# Designing an antibody Fv against a type II secretory pathway component

The target was a type II secretory pathway component from the Stutzerimonas stutzeri subgroup, possibly a single domain of it: MTAAVERQAPATLHLQAIFRGAQSARAVLNGQSLRVGDTLADARVLAINTNSVLIERDGQQQTLRLVAPIITPSQVRP

The starting Fv, with each chain numbered sequentially: VH: QVQLVQSGAEVKKPGASVKVSCKASGYTYTRFFIGWFRQAPGQGLEWIGDIFFWLGITNYNEIFKGKATMTADTSTNTAYMELSSLRSEDTAVYYCSREENNSDFNYWGQGTLVTVSS VL: DIQMTQRPDSLSASVGDRVTMSCKSSQSLYDKHENQNYVTWYQQKPGQPPKLLIYWGDKLASGVPDRFSGSGSGTDFTFTISSLQPEDIATYYCQNGYSTDPTFGQGTKVEIK

In silico complex, binder last:
Amino acid sequence: MTAAVERQAPATLHLQAIFRGAQSARAVLNGQSLRVGDTLADARVLAINTNSVLIERDGQQQTLRLVAPIITPSQVRP
Amino acid sequence: QVQLVQSGAEVKKPGASVKVSCKASGYTYTRFFIGWFRQAPGQGLEWIGDIFFWLGITNYNEIFKGKATMTADTSTNTAYMELSSLRSEDTAVYYCSREENNSDFNYWGQGTLVTVSS
Amino acid sequence: DIQMTQRPDSLSASVGDRVTMSCKSSQSLYDKHENQNYVTWYQQKPGQPPKLLIYWGDKLASGVPDRFSGSGSGTDFTFTISSLQPEDIATYYCQNGYSTDPTFGQGTKVEIK
Repeated sequence: MTAAVERQAPATLHLQAIFRGAQSARAVLNGQSLRVGDTLADARVLAINTNSVLIERDGQQQTLRLVAPIITPSQVRP
Repeated sequence: QVQLVQSGAEVKKPGASVKVSCKASGYTYTRFFIGWFRQAPGQGLEWIGDIFFWLGITNYNEIFKGKATMTADTSTNTAYMELSSLRSEDTAVYYCSREENNSDFNYWGQGTLVTVSS
Repeated sequence: DIQMTQRPDSLSASVGDRVTMSCKSSQSLYDKHENQNYVTWYQQKPGQPPKLLIYWGDKLASGVPDRFSGSGSGTDFTFTISSLQPEDIATYYCQNGYSTDPTFGQGTKVEIK
């Protein structure tokens, strides 16, 4: 059978957090923690910058920006 | 001042499981990762994985997938790492570490010796 | 995985000597977008956990004496102690923080003559 099933567009990637610690940089995309070189939904993380993440998907580079920063300065809890 | 206190040394037989704890004290309510590492006698360090403490998001070294399970209990400020199906080559000191965003702070627990012998 | 190879395995030096050691990665750790190398250097004394000294290739961690430094780029990194002190007896490790799975060099043991 040569008929292809039409697929939905790849899932939209939401950059939720950036962590740039002394040991490494990490990004939280769609609830998953990724380092440079990790993949999610056919996107590969190329760089984790102070306020953005560079990914590659289908041979195209895209810059993701924080949309709901989880890592903003926290408050002291009562 | 943040301190990480790990559970005490364990002696286990091959095939058993062990659960190492890592309790944070001295500071509350920051978002951080807890990393887990091991160091066999006379050897270097090996990364097992890490956990985003607040949300429980985990990342494992591929060679530890299915062997290590990391969890976090926010009510007690304690992270856990469980190793299953222990073998003699799992004998090592196991460390937890804590890393915070936009900080050069890097805190380490004192280490937990796990000895696997028959 | 990115392999981290340290040289030498051990060295002996006198108090006051300049000490250098190298770390070579199997692929580049340079992030051109941040102009940073994801290399971390640790000190570990027997029976103690590692202590972070240098991060991002050349940044000195808070509270670490400035006799410690890191340099290099891409795949070739150097750690230097400008004037060796008795308390610097330890094993030193480099760590790759670039790839999916952080990896460590095998360590360089520093002893006082």

All complexes here were modeled, and every binding outcome is a prediction, not a measurement.

1. VH R31K + VL E34S was a poorer predicted binder than the starting design. VH R31, in CDR-H1, had rested against target I70, and VL E34, in CDR-L1, against target R20 and N49. Serine gave up a negative charge near that arginine, which may have mattered, but the mutant could not be placed reliably on the target.

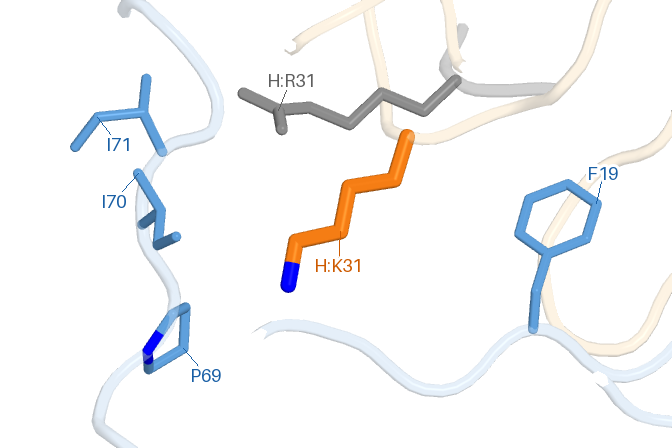
VH R31K near target F19, I70 and I71, with the old side chain gray, the new one orange and target residues blue. Here and below, any dashes link polar atoms that lie close in one sampled model; some don't hold up in repeat predictions, and the text doesn't count them.

2. VH E99D + VL S99G made a much better predicted binder and became the parent. In CDR-H3, the shorter aspartate lost glutamate's salt bridge to target R26 but kept hydrogen bonds to the backbone of target A22 and Q23 and added contact with target F19. The CDR-L3 position stayed marginal as glycine. VH F37 and S97 newly engaged target Q23, suggesting that its loop sat more snugly, though neither substitution was tested alone.

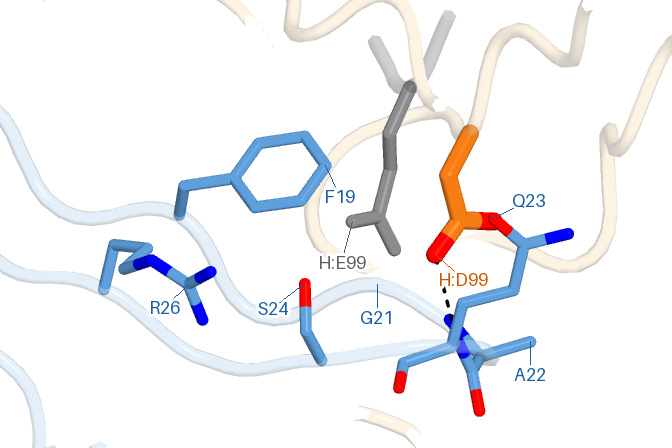
VH E99D with target F19, the G21–S24 loop and R26.

3. VL G97R + VL T100A, both in CDR-L3, gave a much poorer predicted binder with no dependable pose. VL G97 had made a backbone-to-backbone hydrogen bond with target A25, while VL T100 only grazed target R35. So close an approach probably left little room for arginine.

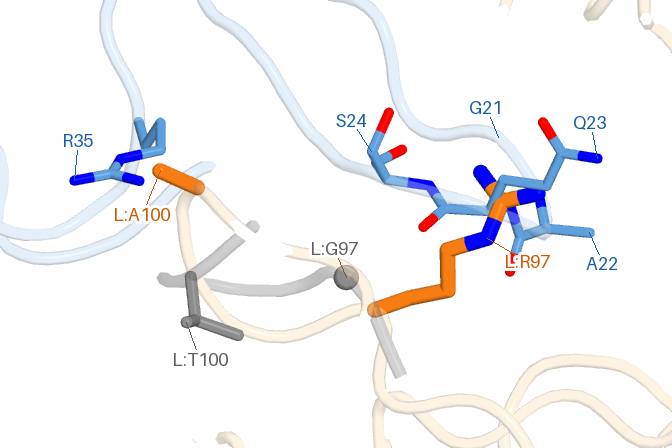
VL G97R + VL T100A overlaid on the parent's pose, beside target G21–S24 and R35.

4. VH D99H + VL T100D was a poorer predicted binder, and its pose shifted. Histidine kept no steady hold on the target loop, where aspartate had accepted hydrogen bonds from the backbone. VL D100 formed a salt bridge with target R35 but also lay near the like-charged target D38, which may have offset the gain.

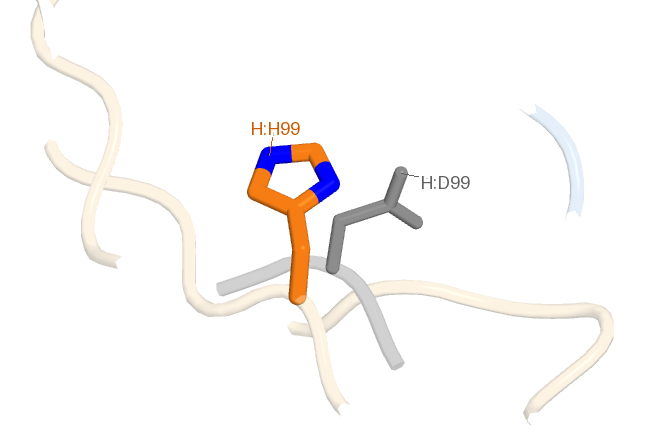
VH D99H with the parent overlaid on the mutant's pose and no target residue near enough to draw.

5. VL G97A alone produced a better predicted binder and was carried forward. The backbone hydrogen bond to target A25 gave way to one with target R20, and alanine nestled against target Q23. VH N59 also reached target R35, although VL E34 and Q36 lost their contacts with target R20. A methyl group apparently suited a space that arginine may have overfilled.

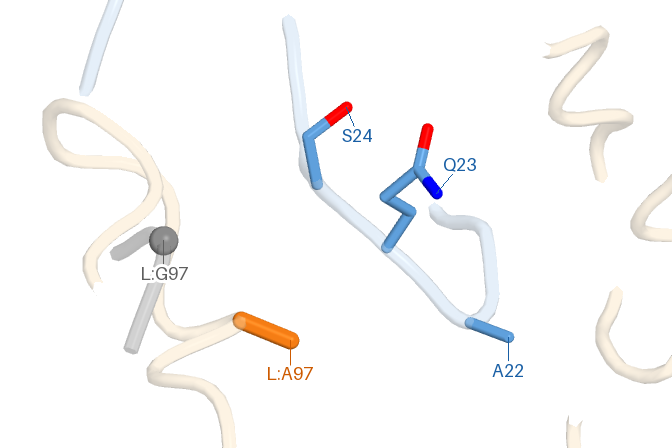
VL G97A beside target A22, Q23 and S24.

6. With VH N106D, in CDR-H3, the Fv became a poorer predicted binder. Both side chains only brushed target Q23, so the local contacts explained little. Elsewhere, VL Y42 lost its hydrogen bond to target Q23, and VH N59 and Y60 let go of target R35.

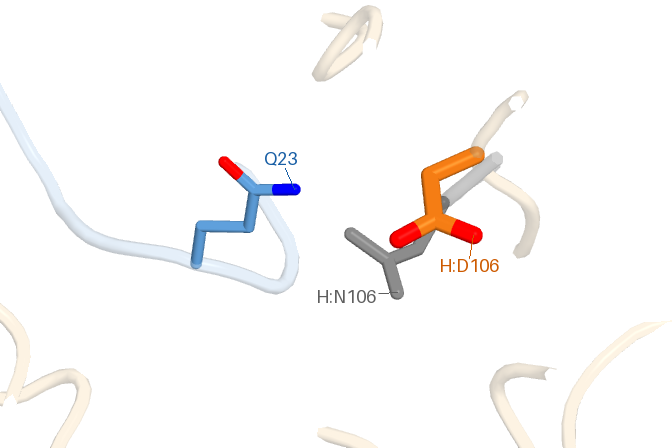
VH N106D next to target Q23.

7. VL N96A + VL T100Y was a far poorer predicted binder. VL position 96 remained at the fringe of target Q23, but tyrosine gave up threonine's packing against target V36 and merely skimmed target R26. VH N59 and Y60 again lost target R35. The ring may have been too bulky for this part of CDR-L3.

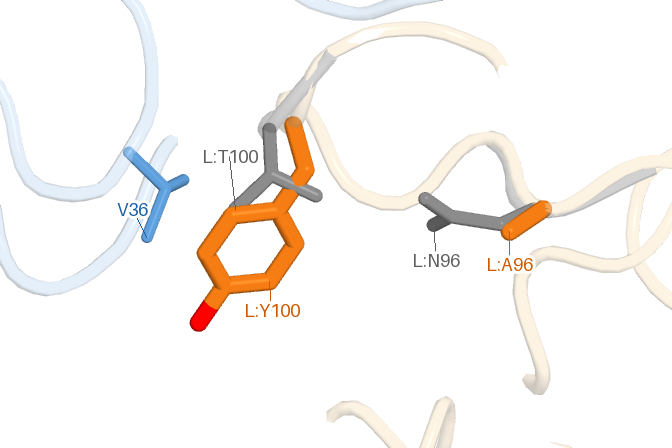
VL N96A + VL T100Y with target V36.

8. VH Y29M + VH D50E yielded a much poorer predicted binder whose placement was uncertain. VH Y29 had no lasting target contact in the parent, whereas VH D50, in CDR-H2, formed a salt bridge with target R26. Glutamate kept the charge, so its extra length was a plausible culprit, though methionine could have contributed.

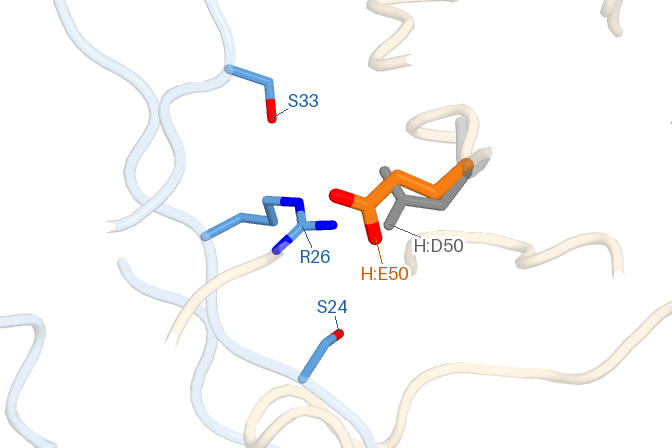
VH D50E overlaid on the parent's pose, near target S24, R26 and S33.

9. VH R31W + VL A97E moved the pose and was a far poorer predicted binder. Tryptophan lay against target A17, T72 and P73, where arginine had hardly reached target I71. Glutamate contacted target Q23 and S24, but the backbone hydrogen bond to target R20 disappeared, as did VH F37's contact with target Q23. The result again suggested that VL position 97 needed a small side chain.

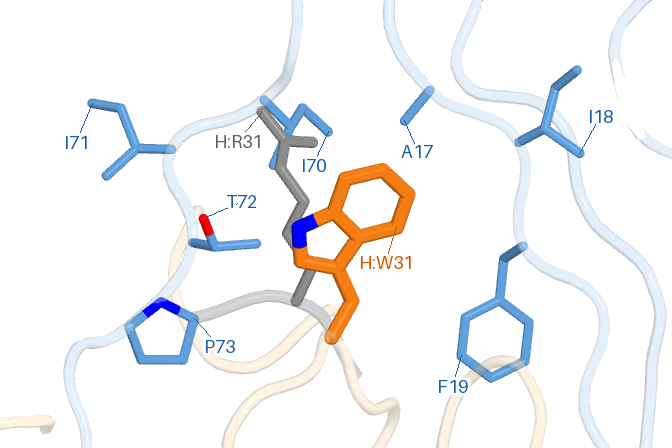
VH R31W among target A17–F19 and I70–P73.

10. A much poorer predicted binder came from VH Y29I + VH F105Y, which could not be placed with confidence. VH Y29 had been off the interface, and VH F105, in CDR-H3, had leaned on target R77. Tyrosine's added hydroxyl may have crowded that spot, but the contacts did not settle the cause.

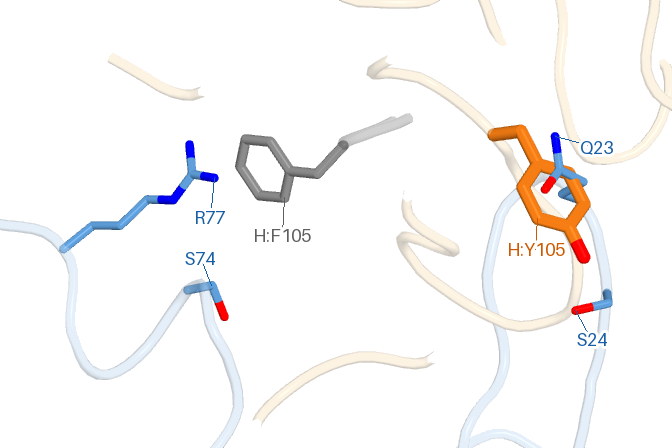
VH F105Y overlaid on the parent's pose, with target Q23, S24, S74 and R77.

11. VH D50Q + VH F52S, both in CDR-H2, was also a far poorer predicted binder without a reliable pose. Glutamine removed the charge that had paired with target R26, and serine removed the ring that had covered target V28. Either loss could have weakened the modeled grip on this strand region.

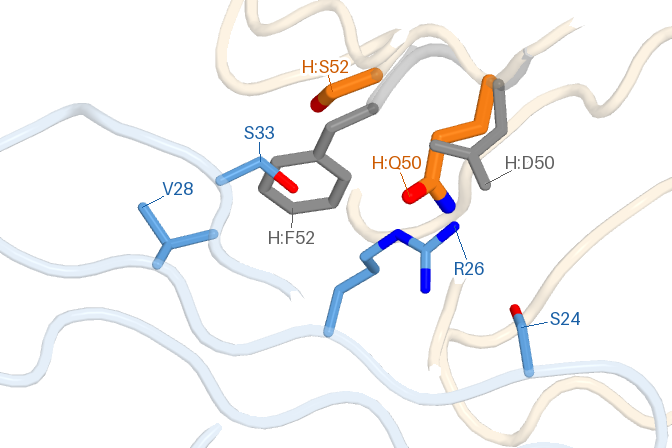
VH D50Q + VH F52S overlaid on the parent's pose, facing target S24, R26, V28 and S33.

12. VL Y38H + VL T40R left the Fv a much poorer predicted binder, with no trustworthy complex. In CDR-L1, VL Y38 had lain along target R20, and VL T40 had hydrogen-bonded to the backbone of target A22. A long, positive arginine was probably a poor substitute for a compact hydroxyl so close to the target loop.

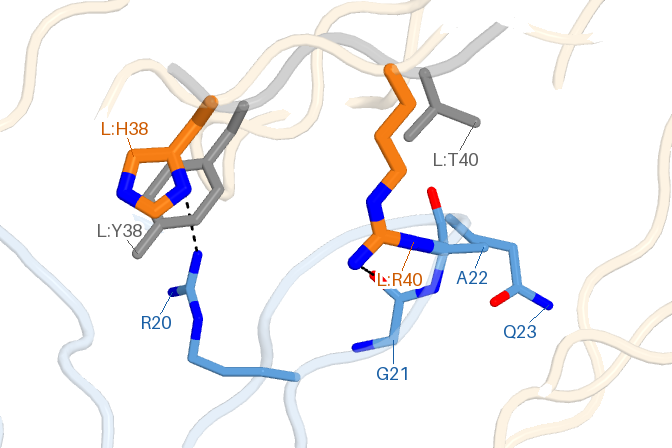
VL Y38H + VL T40R beside target R20–Q23.

13. VH I57R + VL Y38D was a much poorer predicted binder in a shifted pose. In CDR-H2, isoleucine had fitted against target Q32 and S33, which arginine only grazed. Aspartate formed a salt bridge with target R20, but VL Y42, W56 and A97 lost contacts along the same loop. The new charge pair apparently could not make up for the lost fit.

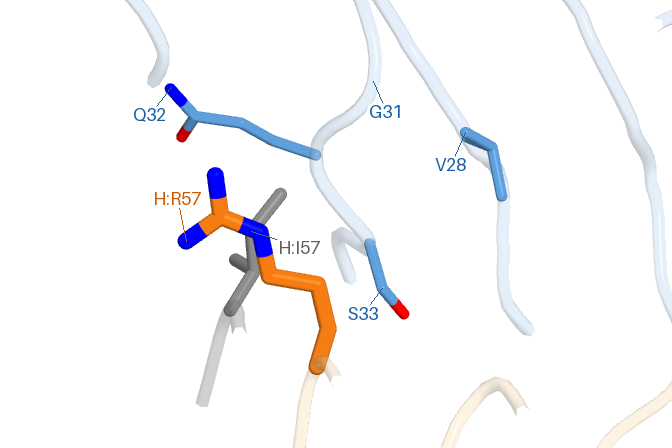
VH I57R near target V28 and G31–S33.

14. VH L55M + VH F105T was a better predicted binder and took over as the parent. In CDR-H2, methionine lightly touched target V28, where leucine had made no steady contact, while threonine gave up phenylalanine's contact with target R77. The benefit may have been indirect. VH N59 gained a hydrogen bond to target R35, and VL E34 returned to target R20 and T50, even as VL Y38, A97 and Y98 lost contacts with target R20.

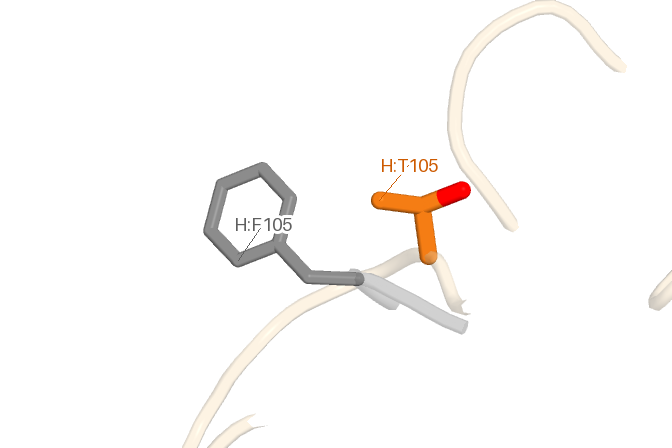
VH F105T with the parent overlaid on the mutant's pose and no target residue within drawing range.

15. VH N106D, tried on this parent, again gave a poorer predicted binder. This time aspartate pressed against target Q23 and hydrogen-bonded to it, where asparagine had only skirted the loop. However, hydrogen bonds from VH N59 to target R35 and from VL G99 to target R26 were lost. In both backgrounds, the added charge seemed to unsettle contacts elsewhere.

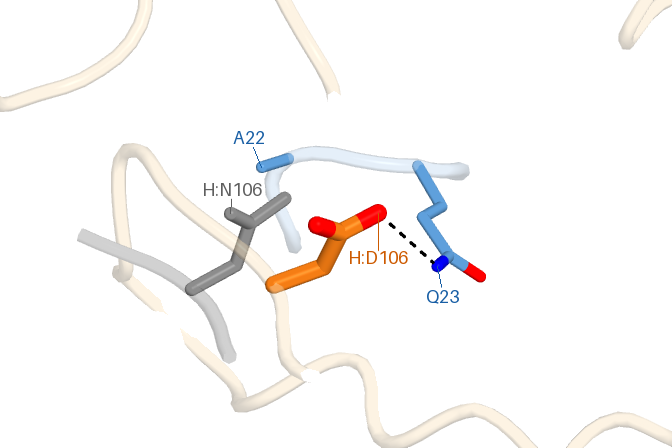
VH N106D beside target A22 and Q23.

The best design overall was mutant 14, carrying VH L55M + E99D + F105T and VL G97A + S99G. It was a far better predicted binder than the start, with moderate confidence in the modeled interface.

Its sequence: VH: QVQLVQSGAEVKKPGASVKVSCKASGYTYTRFFIGWFRQAPGQGLEWIGDIFFWMGITNYNEIFKGKATMTADTSTNTAYMELSSLRSEDTAVYYCSRDENNSDTNYWGQGTLVTVSS VL: DIQMTQRPDSLSASVGDRVTMSCKSSQSLYDKHENQNYVTWYQQKPGQPPKLLIYWGDKLASGVPDRFSGSGSGTDFTFTISSLQPEDIATYYCQNAYGTDPTFGQGTKVEIK

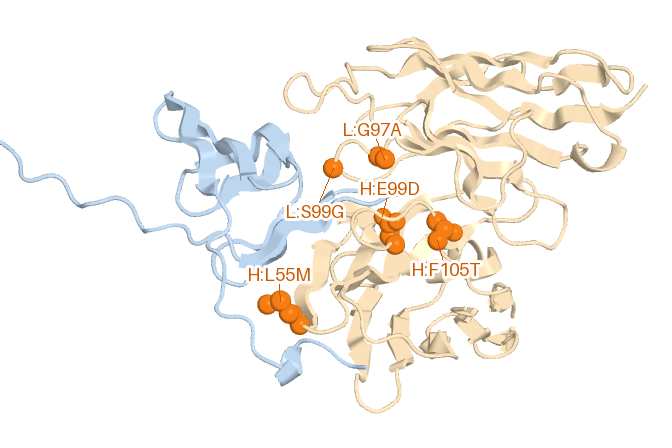
The final complex, with the target pale blue, the Fv pale orange and side chains that differ from the start as orange spheres.

For this target, the predictions favored a close fit around its R20–S24 loop. Compact polar side chains, VH D99 and N101 and VL T40, hydrogen-bonded to the loop's backbone. A small alanine at VL 97 joined VH F37, VH S97 and VL Q95 around target Q23, while VL E34, Y38 and W56 met target R20.

Along the neighboring strands, the favored design paired target R26 with a short acid, VH D50, and covered target F19 and V28 with the aromatic VH F33 and F52. VH I57 lay against target Q32 and S33, polar VH N59 and acidic VL D101 held target R35, and VL Y98 and T100 flanked target V36.

The predictions argued most directly against aspartate at VH 106. Evidence from paired substitutions also disfavored long, charged side chains at VL 97, VL 40 and VH 57, bulky rings at VH 99 and VL 100, and replacing VH D50 or VL Y38. A new salt bridge or hydrogen bond did not improve predicted binding when the surrounding fit was lost.